# Reworking a nanobody loop against an anti-sigma factor antagonist

The target is an anti-sigma factor antagonist from Spirochaetota, possibly one domain of a longer protein. Proteins of this family help switch sigma factors, and so transcription, on.

Target sequence: MDIIEAIDRFFKNNSTMRVVALEDARGLVLALAGSLDLECSAALQNLLLWIIEQQNGKLRLIVDLKQVNYISSTGVGALTIALTTAIKRDKRFLLRNLQPKVRAVFQLLGLMNFFEEAGLND

The binder is a nanobody of 120 residues, numbered sequentially along the chain.

Starting binder sequence: QVQLQESGGGLVQAGGSLRLSCAASGSYRFINDVGWYRQAPGKQRELVAHSDSDGNTDYADSVKGRFTISRDNAKNTVYLQMNSLKPEDTAVYYCNAEYRKNPRIAVQYWGQGTQVTVSS

The site combines a helix and a neighbouring strand. The helix offers greasy I3, I4 and I7 beside acidic D8, with D2 and E5 close by. The strand runs from R18 to E23. In the starting model, binder CDR3 lies along that strand: A106 and Q108 share backbone hydrogen bonds with it, I105 fits against I4, I7 and D8, and R104 reaches N14 and M17. In CDR1, R29 pairs with D2 and E5.

Structures and outcomes alike are computed, the outcomes from interface scores; nothing here was measured.

## R to S at position 104, I to R at 105, A to M at 106

What would you expect if these three CDR3 mutations were applied to the binder and then tested against the target?

Expect weaker binding, by prediction; the working design stays as it was. Before the change, R104 hydrogen-bonds to the backbone of N14 and M17, I105 packs against I4, I7 and D8, and A106 lies on V20. The variant has no reliable modelled pose, so its new contacts cannot be read. One likely problem is charged R105 replacing a greasy residue beside two isoleucines.

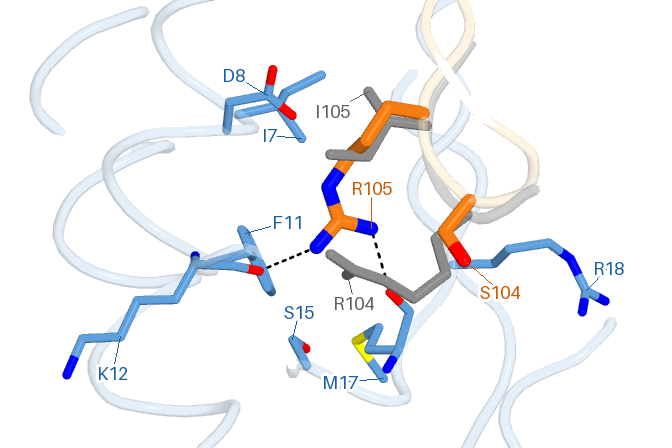
R104S and I105R near target I7, D8, S15 and R18, with the old side chain gray, the new one orange and the target blue. Dashes in these pictures mark polar contacts in a single prediction; the text follows the consensus of the predictions, so the two can differ.

## R to V at position 29, Y to D at 99

Kindly let me know what you would expect this pair, one in CDR1 and one in CDR3, to do to the strength of binding, if anything.

Probably strengthen it, the prediction says, and the variant becomes the working design. That is surprising on contacts alone: R29 gives up its salt bridges with D2 and E5, V29 touches nothing steadily, and D99 only grazes I4, where Y99 had packed. Elsewhere, binder Q1 and the backbone of V2 gain hydrogen bonds to E23. These may compensate, but the contacts do not settle it.

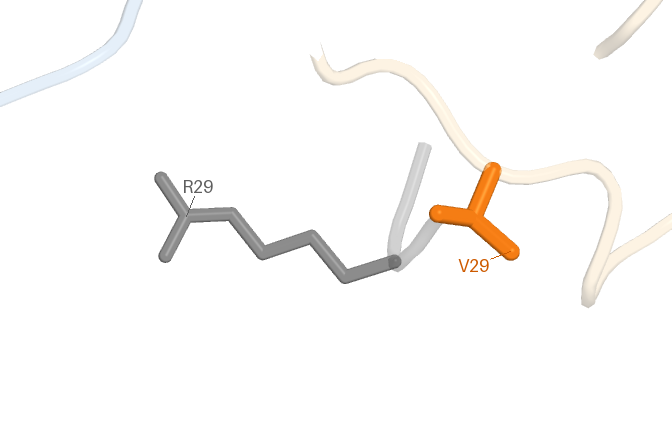
R29V, with the old binder laid onto the new pose; no target residue is close enough to be drawn.

## Y to L at position 28, R to F at 100, K to R at 101

Is it correct to say that the variant with these CDR1 and CDR3 mutations outperforms the working design in binding the target?

Incorrect; it is predicted to underperform by a wide margin, and is dropped. Position 28 has no steady contact before or after, and position 100 merely brushes I4 either way. K101 packs on I4 and D8, whereas R101 keeps only I4. The V2 bond to E23 and the packing of Q108 on V20 also disappear. Losing the basic residue's contact with acidic D8 may contribute.

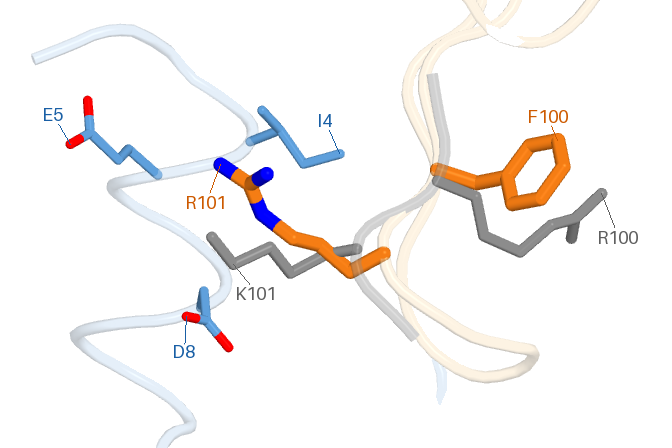
R100F and K101R near target I4, E5 and D8.

## D to R at position 99, P to E at 103, Q to F at 108

What would you expect if these three CDR3 mutations were applied to the binder and then tested against the target?

Expect roughly unchanged predicted binding; the working design is kept. R99 gains a salt bridge with D2 and packs on I4, which D99 hardly reached. E103, like P103, makes only slight contact with R18. F108 keeps the backbone bonds with A21 and E23 and the packing on V20, but loses L22. Perhaps the gain in charge pairing is offset elsewhere.

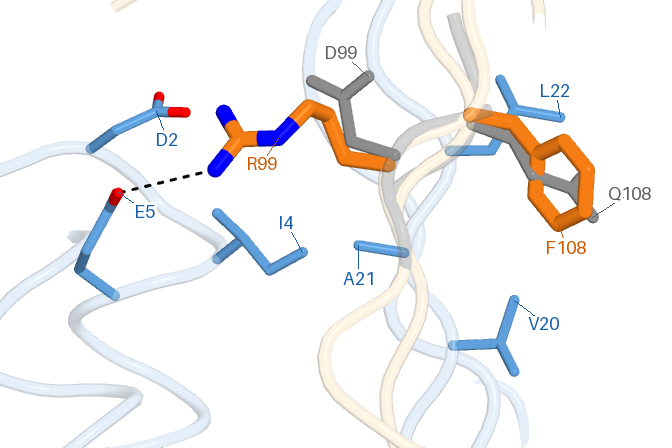
D99R and Q108F near target D2, I4, V20 and L22.

## I to L at position 105, A to L at 106, Y to H at 109

Kindly let me know what you would expect these three CDR3 mutations to do to the strength of binding, if anything.

Probably weaken it, and by a lot, according to the model; the working design stands. I105 had packed on I7 and D8, A106 on V20, and Y109 on E23. The variant's pose is too uncertain to show what replaces them. L is as greasy as I, so lost hydrophobicity at 105 is not the explanation; the larger side chain at 106 may crowd the strand.

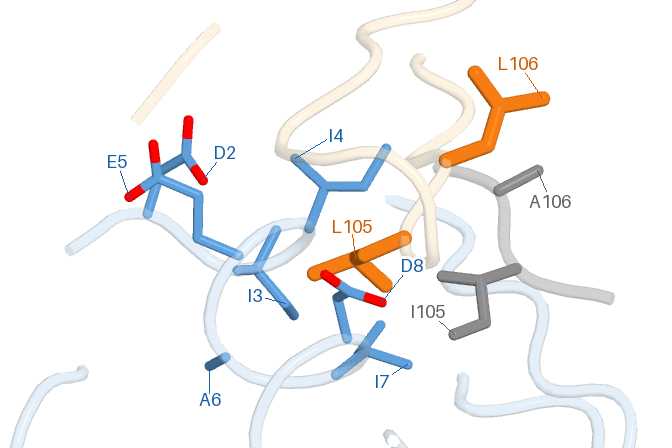
I105L and A106L, laid onto the earlier design's pose, near target I3, I4, I7 and D8.

## Y to L at position 28, P to E at 103, Q to F at 108

Is it correct to say that the variant with this CDR1 mutation and these two CDR3 mutations outperforms the working design in binding the target?

Correct; it is predicted to outperform it, and all three mutations carry forward. L28 still has no steady contact, E103 still only grazes R18, and F108 trades L22 away while keeping V20 and its backbone bonds. S27 gains a hydrogen bond to D2, D99 packs on I4 and W110 on D24, while Q1 and V2 lose their bonds to E23. The same changes at 103 and 108 made no difference alongside R99, so L28 looks the better companion, perhaps indirectly.

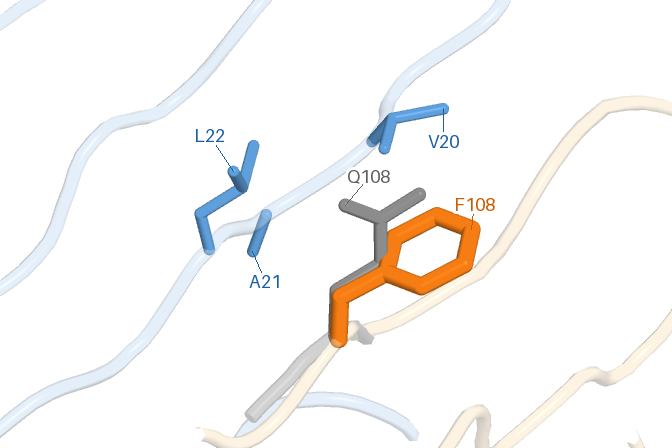
Q108F near target V20, A21 and L22.

## V to R at position 29, R to F at 100, K to R at 101

What would you expect if these CDR1 and CDR3 mutations were applied to the binder and then tested against the target?

Expect weaker binding, the computation suggests; the working design is unchanged. R29 finds no steady partner this time, F100 still only skims I4, and R101 holds the same packing on I4 and D8 as K101. V2 even gains packing on A25. The contacts do not explain the loss.

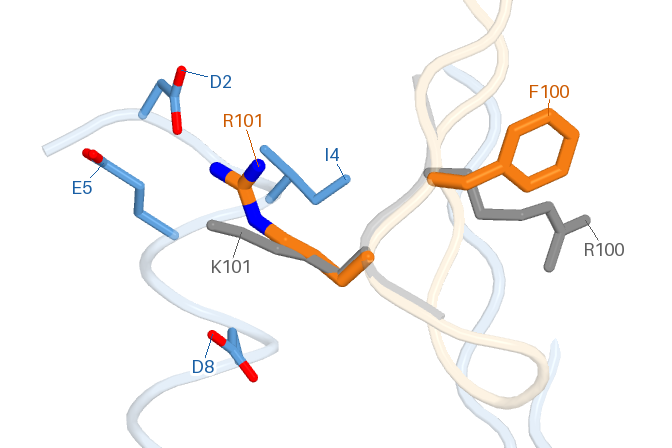
R100F and K101R near target D2, I4, E5 and D8.

## R to G at position 104, A to V at 106, F to L at 108

Kindly let me know what you would expect these three CDR3 mutations to do to the strength of binding, if anything.

Probably weaken it severely, in the model's view; the variant is set aside. R104 had bonded to the backbone of N14 and M17 and packed on S15 and R18. G104 has no side chain to do either, which is a plausible cause. With no trustworthy pose, the shares of V106 and L108 stay unknown.

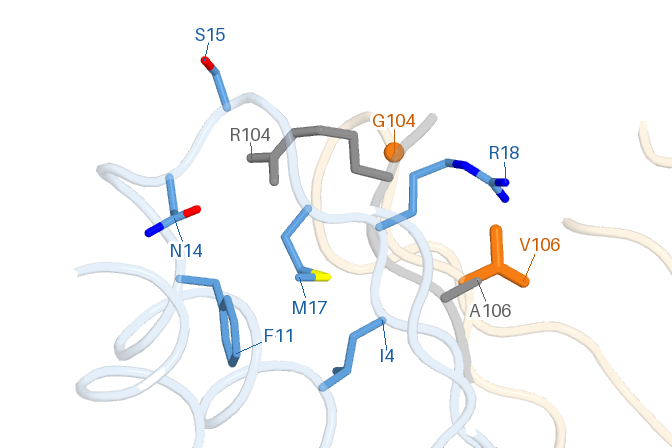
R104G and A106V, laid onto the earlier design's pose, near target N14, S15, M17 and R18.

## D to I at position 58, K to R at 101, F to Q at 108

Is it correct to say that the variant with this CDR2 mutation and these two CDR3 mutations outperforms the working design in binding the target?

Incorrect; it is predicted to underperform, so nothing changes. Position 58 lacks steady contact with either residue. R101 gains a salt bridge with D8 and still packs on I4, yet I105 loses its packing on D8. Q108 keeps the backbone bonds but drops V20, as might follow from swapping an aromatic ring for a polar side chain.

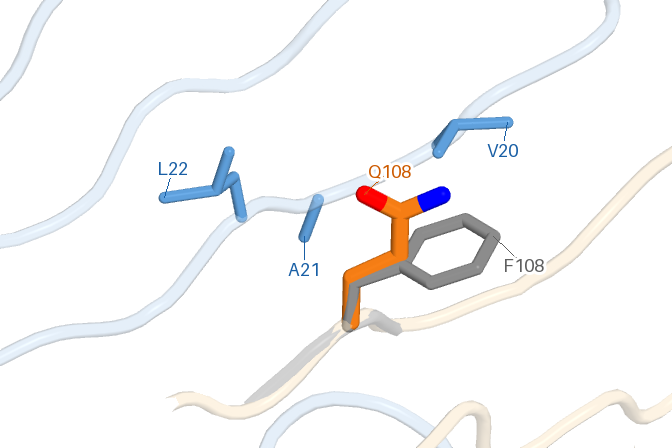
F108Q near target V20, A21 and L22.

## R to N at position 100, R to K at 104, F to L at 108

What would you expect if these three CDR3 mutations were applied to the binder and then tested against the target?

Expect much weaker binding, as predicted; the working design remains. Position 100 had little contact to lose, but R104 had hydrogen bonds to N14 and M17 and packing on S15 and R18. K104 keeps the positive charge, so charge alone may not replace R there. The pose is unresolved, and L108 could also share the blame.

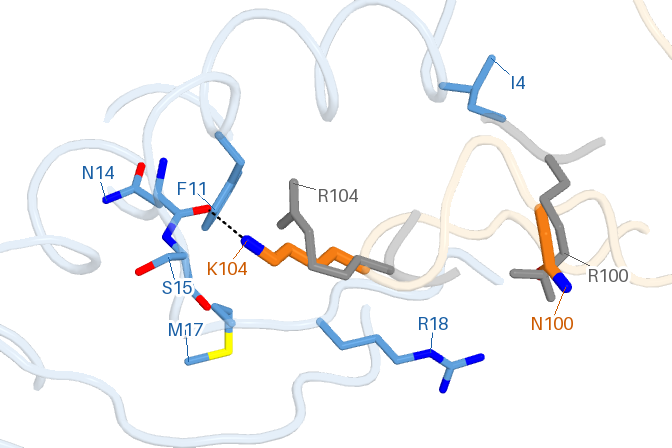
R100N and R104K near target I4, N14, S15 and M17.

## V to R at position 29, D to R at 99, R to F at 100

Kindly let me know what you would expect these CDR1 and CDR3 mutations to do to the strength of binding, if anything.

Probably strengthen it, by prediction, and the variant becomes the working design. R99 packs on I4 as D99 did, F100 still just brushes it, and R29 has no steady contact. V2 now packs on D24 and A25, and Q3 bonds to D2, while S27 loses its bond to D2. R29 and F100 did worse when paired with R101, so either keeping K101 or adding R99 helps. A basic residue at 99 may suit the acidic surroundings.

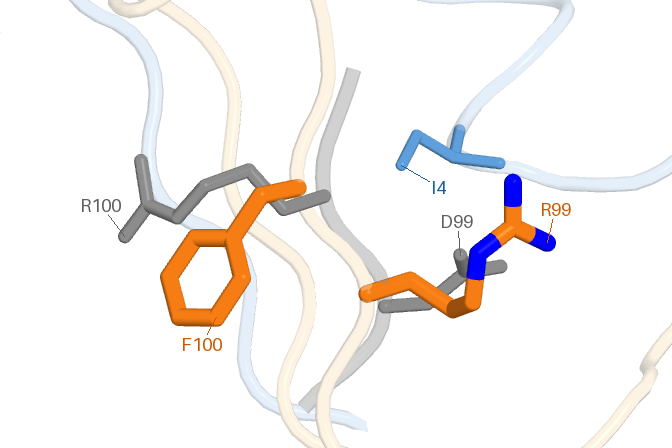
D99R and R100F near target I4.

## S to N at position 27, I to M at 105, Y to L at 109

Is it correct to say that the variant with this CDR1 mutation and these two CDR3 mutations outperforms the working design in binding the target?

Incorrect; it is expected to underperform, and the working design holds. M105 gives up I4 but keeps I7 and D8. Y109 had bonded to D2 and packed on D2, I3 and E23; L109 keeps only E23. R99 gains salt bridges with D2 and E23, evidently not enough to compensate. L has no hydroxyl group, so losing the bond to D2 is a likely part of the cost.

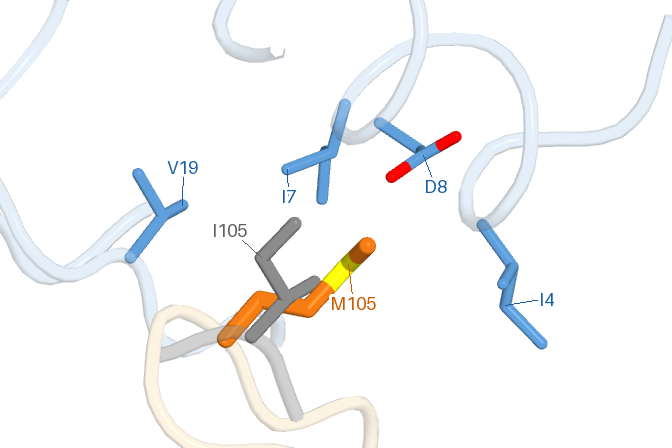
I105M near target I4, I7, D8 and V19.

## R to S at position 99, F to W at 100, F to R at 108

What would you expect if these three CDR3 mutations were applied to the binder and then tested against the target?

Expect far weaker binding, on the model's evidence; the variant goes no further. S99 barely reaches I4, which R99 had packed against, and W100 does no more than F100. R108 keeps the backbone bonds but exchanges V20 for L22. The V2 and Q3 contacts vanish too. A small S offers less surface to I4, which may matter.

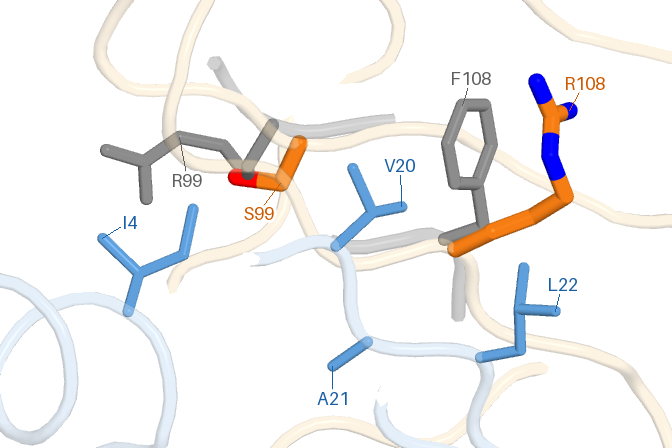
R99S and F108R near target I4, V20, A21 and L22.

## F to P at position 100, I to Y at 105

Kindly let me know what you would expect this CDR3 pair to do to the strength of binding, if anything.

Probably weaken it greatly, the prediction runs; the working design stays. F100 had only light contact with I4, while I105 was packed on I4, I7 and D8. No dependable pose shows where Y105 goes. Y is larger and more polar than I, so it may fit this greasy spot poorly, though rigid P100 could be at fault instead.

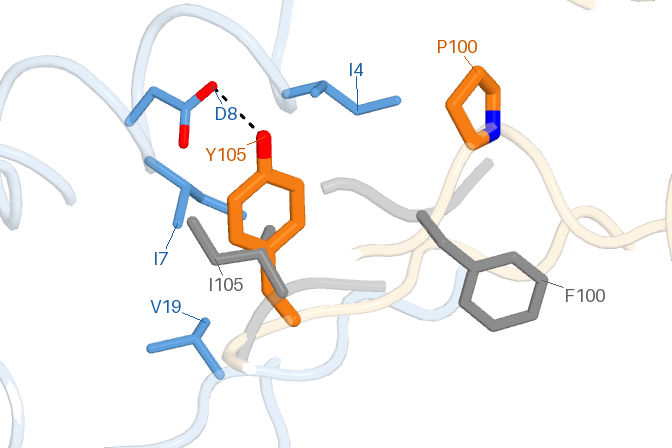
F100P and I105Y near target I4, I7, D8 and V19.

## I to W at position 105, A to P at 106, F to W at 108

Is it correct to say that the variant with these three CDR3 mutations outperforms the working design in binding the target?

Incorrect; it is predicted to underperform badly and is discarded. A106 had shared backbone hydrogen bonds with V19 and A21. P has no backbone N–H, so it probably cannot keep them all. The bulk of W105 may also be a burden, but the pose is too unsure to separate the three.

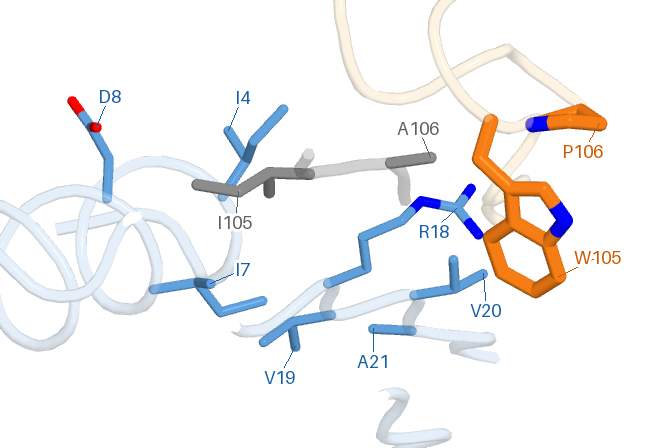
I105W and A106P, laid onto the earlier design's pose, near target I4, I7, V19 and A21.

## S to M at position 27, E to L at 103, R to E at 104

What would you expect if these CDR1 and CDR3 mutations were applied to the binder and then tested against the target?

Expect much weaker binding, computationally speaking; the working design is retained. S27 and E103 had only marginal contacts, with D2 and E5 and with R18 respectively. R104 was the busy one, bonding to N14 and M17 and packing on S15 and R18. E104 is shorter and reverses the charge, a likely handicap, although no clear pose confirms it.

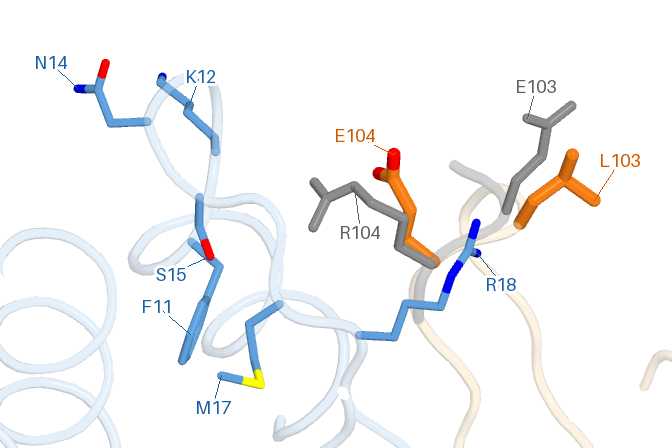
E103L and R104E near target N14, S15, M17 and R18.

## R to N at position 99, A to E at 106, F to Q at 108

Kindly let me know what you would expect these three CDR3 mutations to do to the strength of binding, if anything.

Probably strengthen it, the model predicts, and the variant becomes the working design. N99 only grazes I4. E106 keeps A106's packing on V20 and its backbone bonds with V19 and A21. Q108 keeps its own backbone bonds but loses V20. S27 gains packing on M1 and D2 and a hydrogen bond to the backbone of M1. Those gains may help, but no single mutation can be credited.

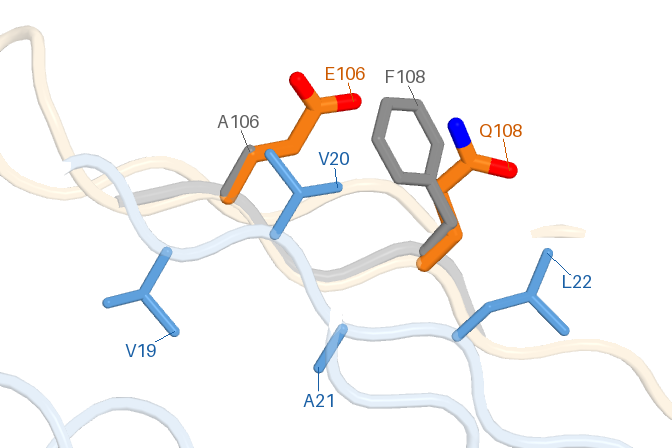
A106E and F108Q near target V19, V20, A21 and L22.

## The best design and what this target wants

This last variant is the best overall, predicted to bind far better than the start. It differs from it by L28, N99, F100, E103 and E106; positions 29 and 108 have returned to R and Q.

Final binder sequence: QVQLQESGGGLVQAGGSLRLSCAASGSLRFINDVGWYRQAPGKQRELVAHSDSDGNTDYADSVKGRFTISRDNAKNTVYLQMNSLKPEDTAVYYCNAENFKNERIEVQYWGQGTQVTVSS

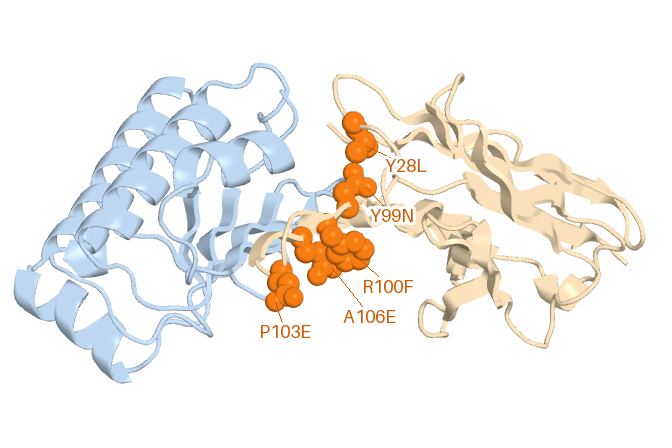
The whole final complex, target pale blue and binder pale orange, with side chains that differ from the start as orange spheres.

The predictions favor a CDR3 that runs along the R18 to E23 strand, with 104, 106, 108 and W110 sharing its backbone hydrogen bonds. They favor keeping R at 104: S, G, K and E all appear in losing variants, always with other mutations. The same holds for I at 105, against I4, I7 and D8, where R, L, M, Y and W all fare worse in company.

At 106, M, L, V and P occur only in losing variants, while E occurs in a winning one, so a polar, charged residue is tolerated there. K101 sits well between I4 and D8; every variant with R101 loses, even when a salt bridge forms. Y109, touching D2, I3 and E23, seems worth keeping over H or L.

Position 99 is less clear: D, R and N each appear in a gain, S in a large loss. Position 108 accepts F or Q while its backbone bonds persist, but L, R and W appear only in large losses. Positions 28 and 29 show little direct contact in the later models, so their influence is probably indirect. Above all, the predictions advise against disturbing R104 and I105, and against P at 106 within the strand pairing.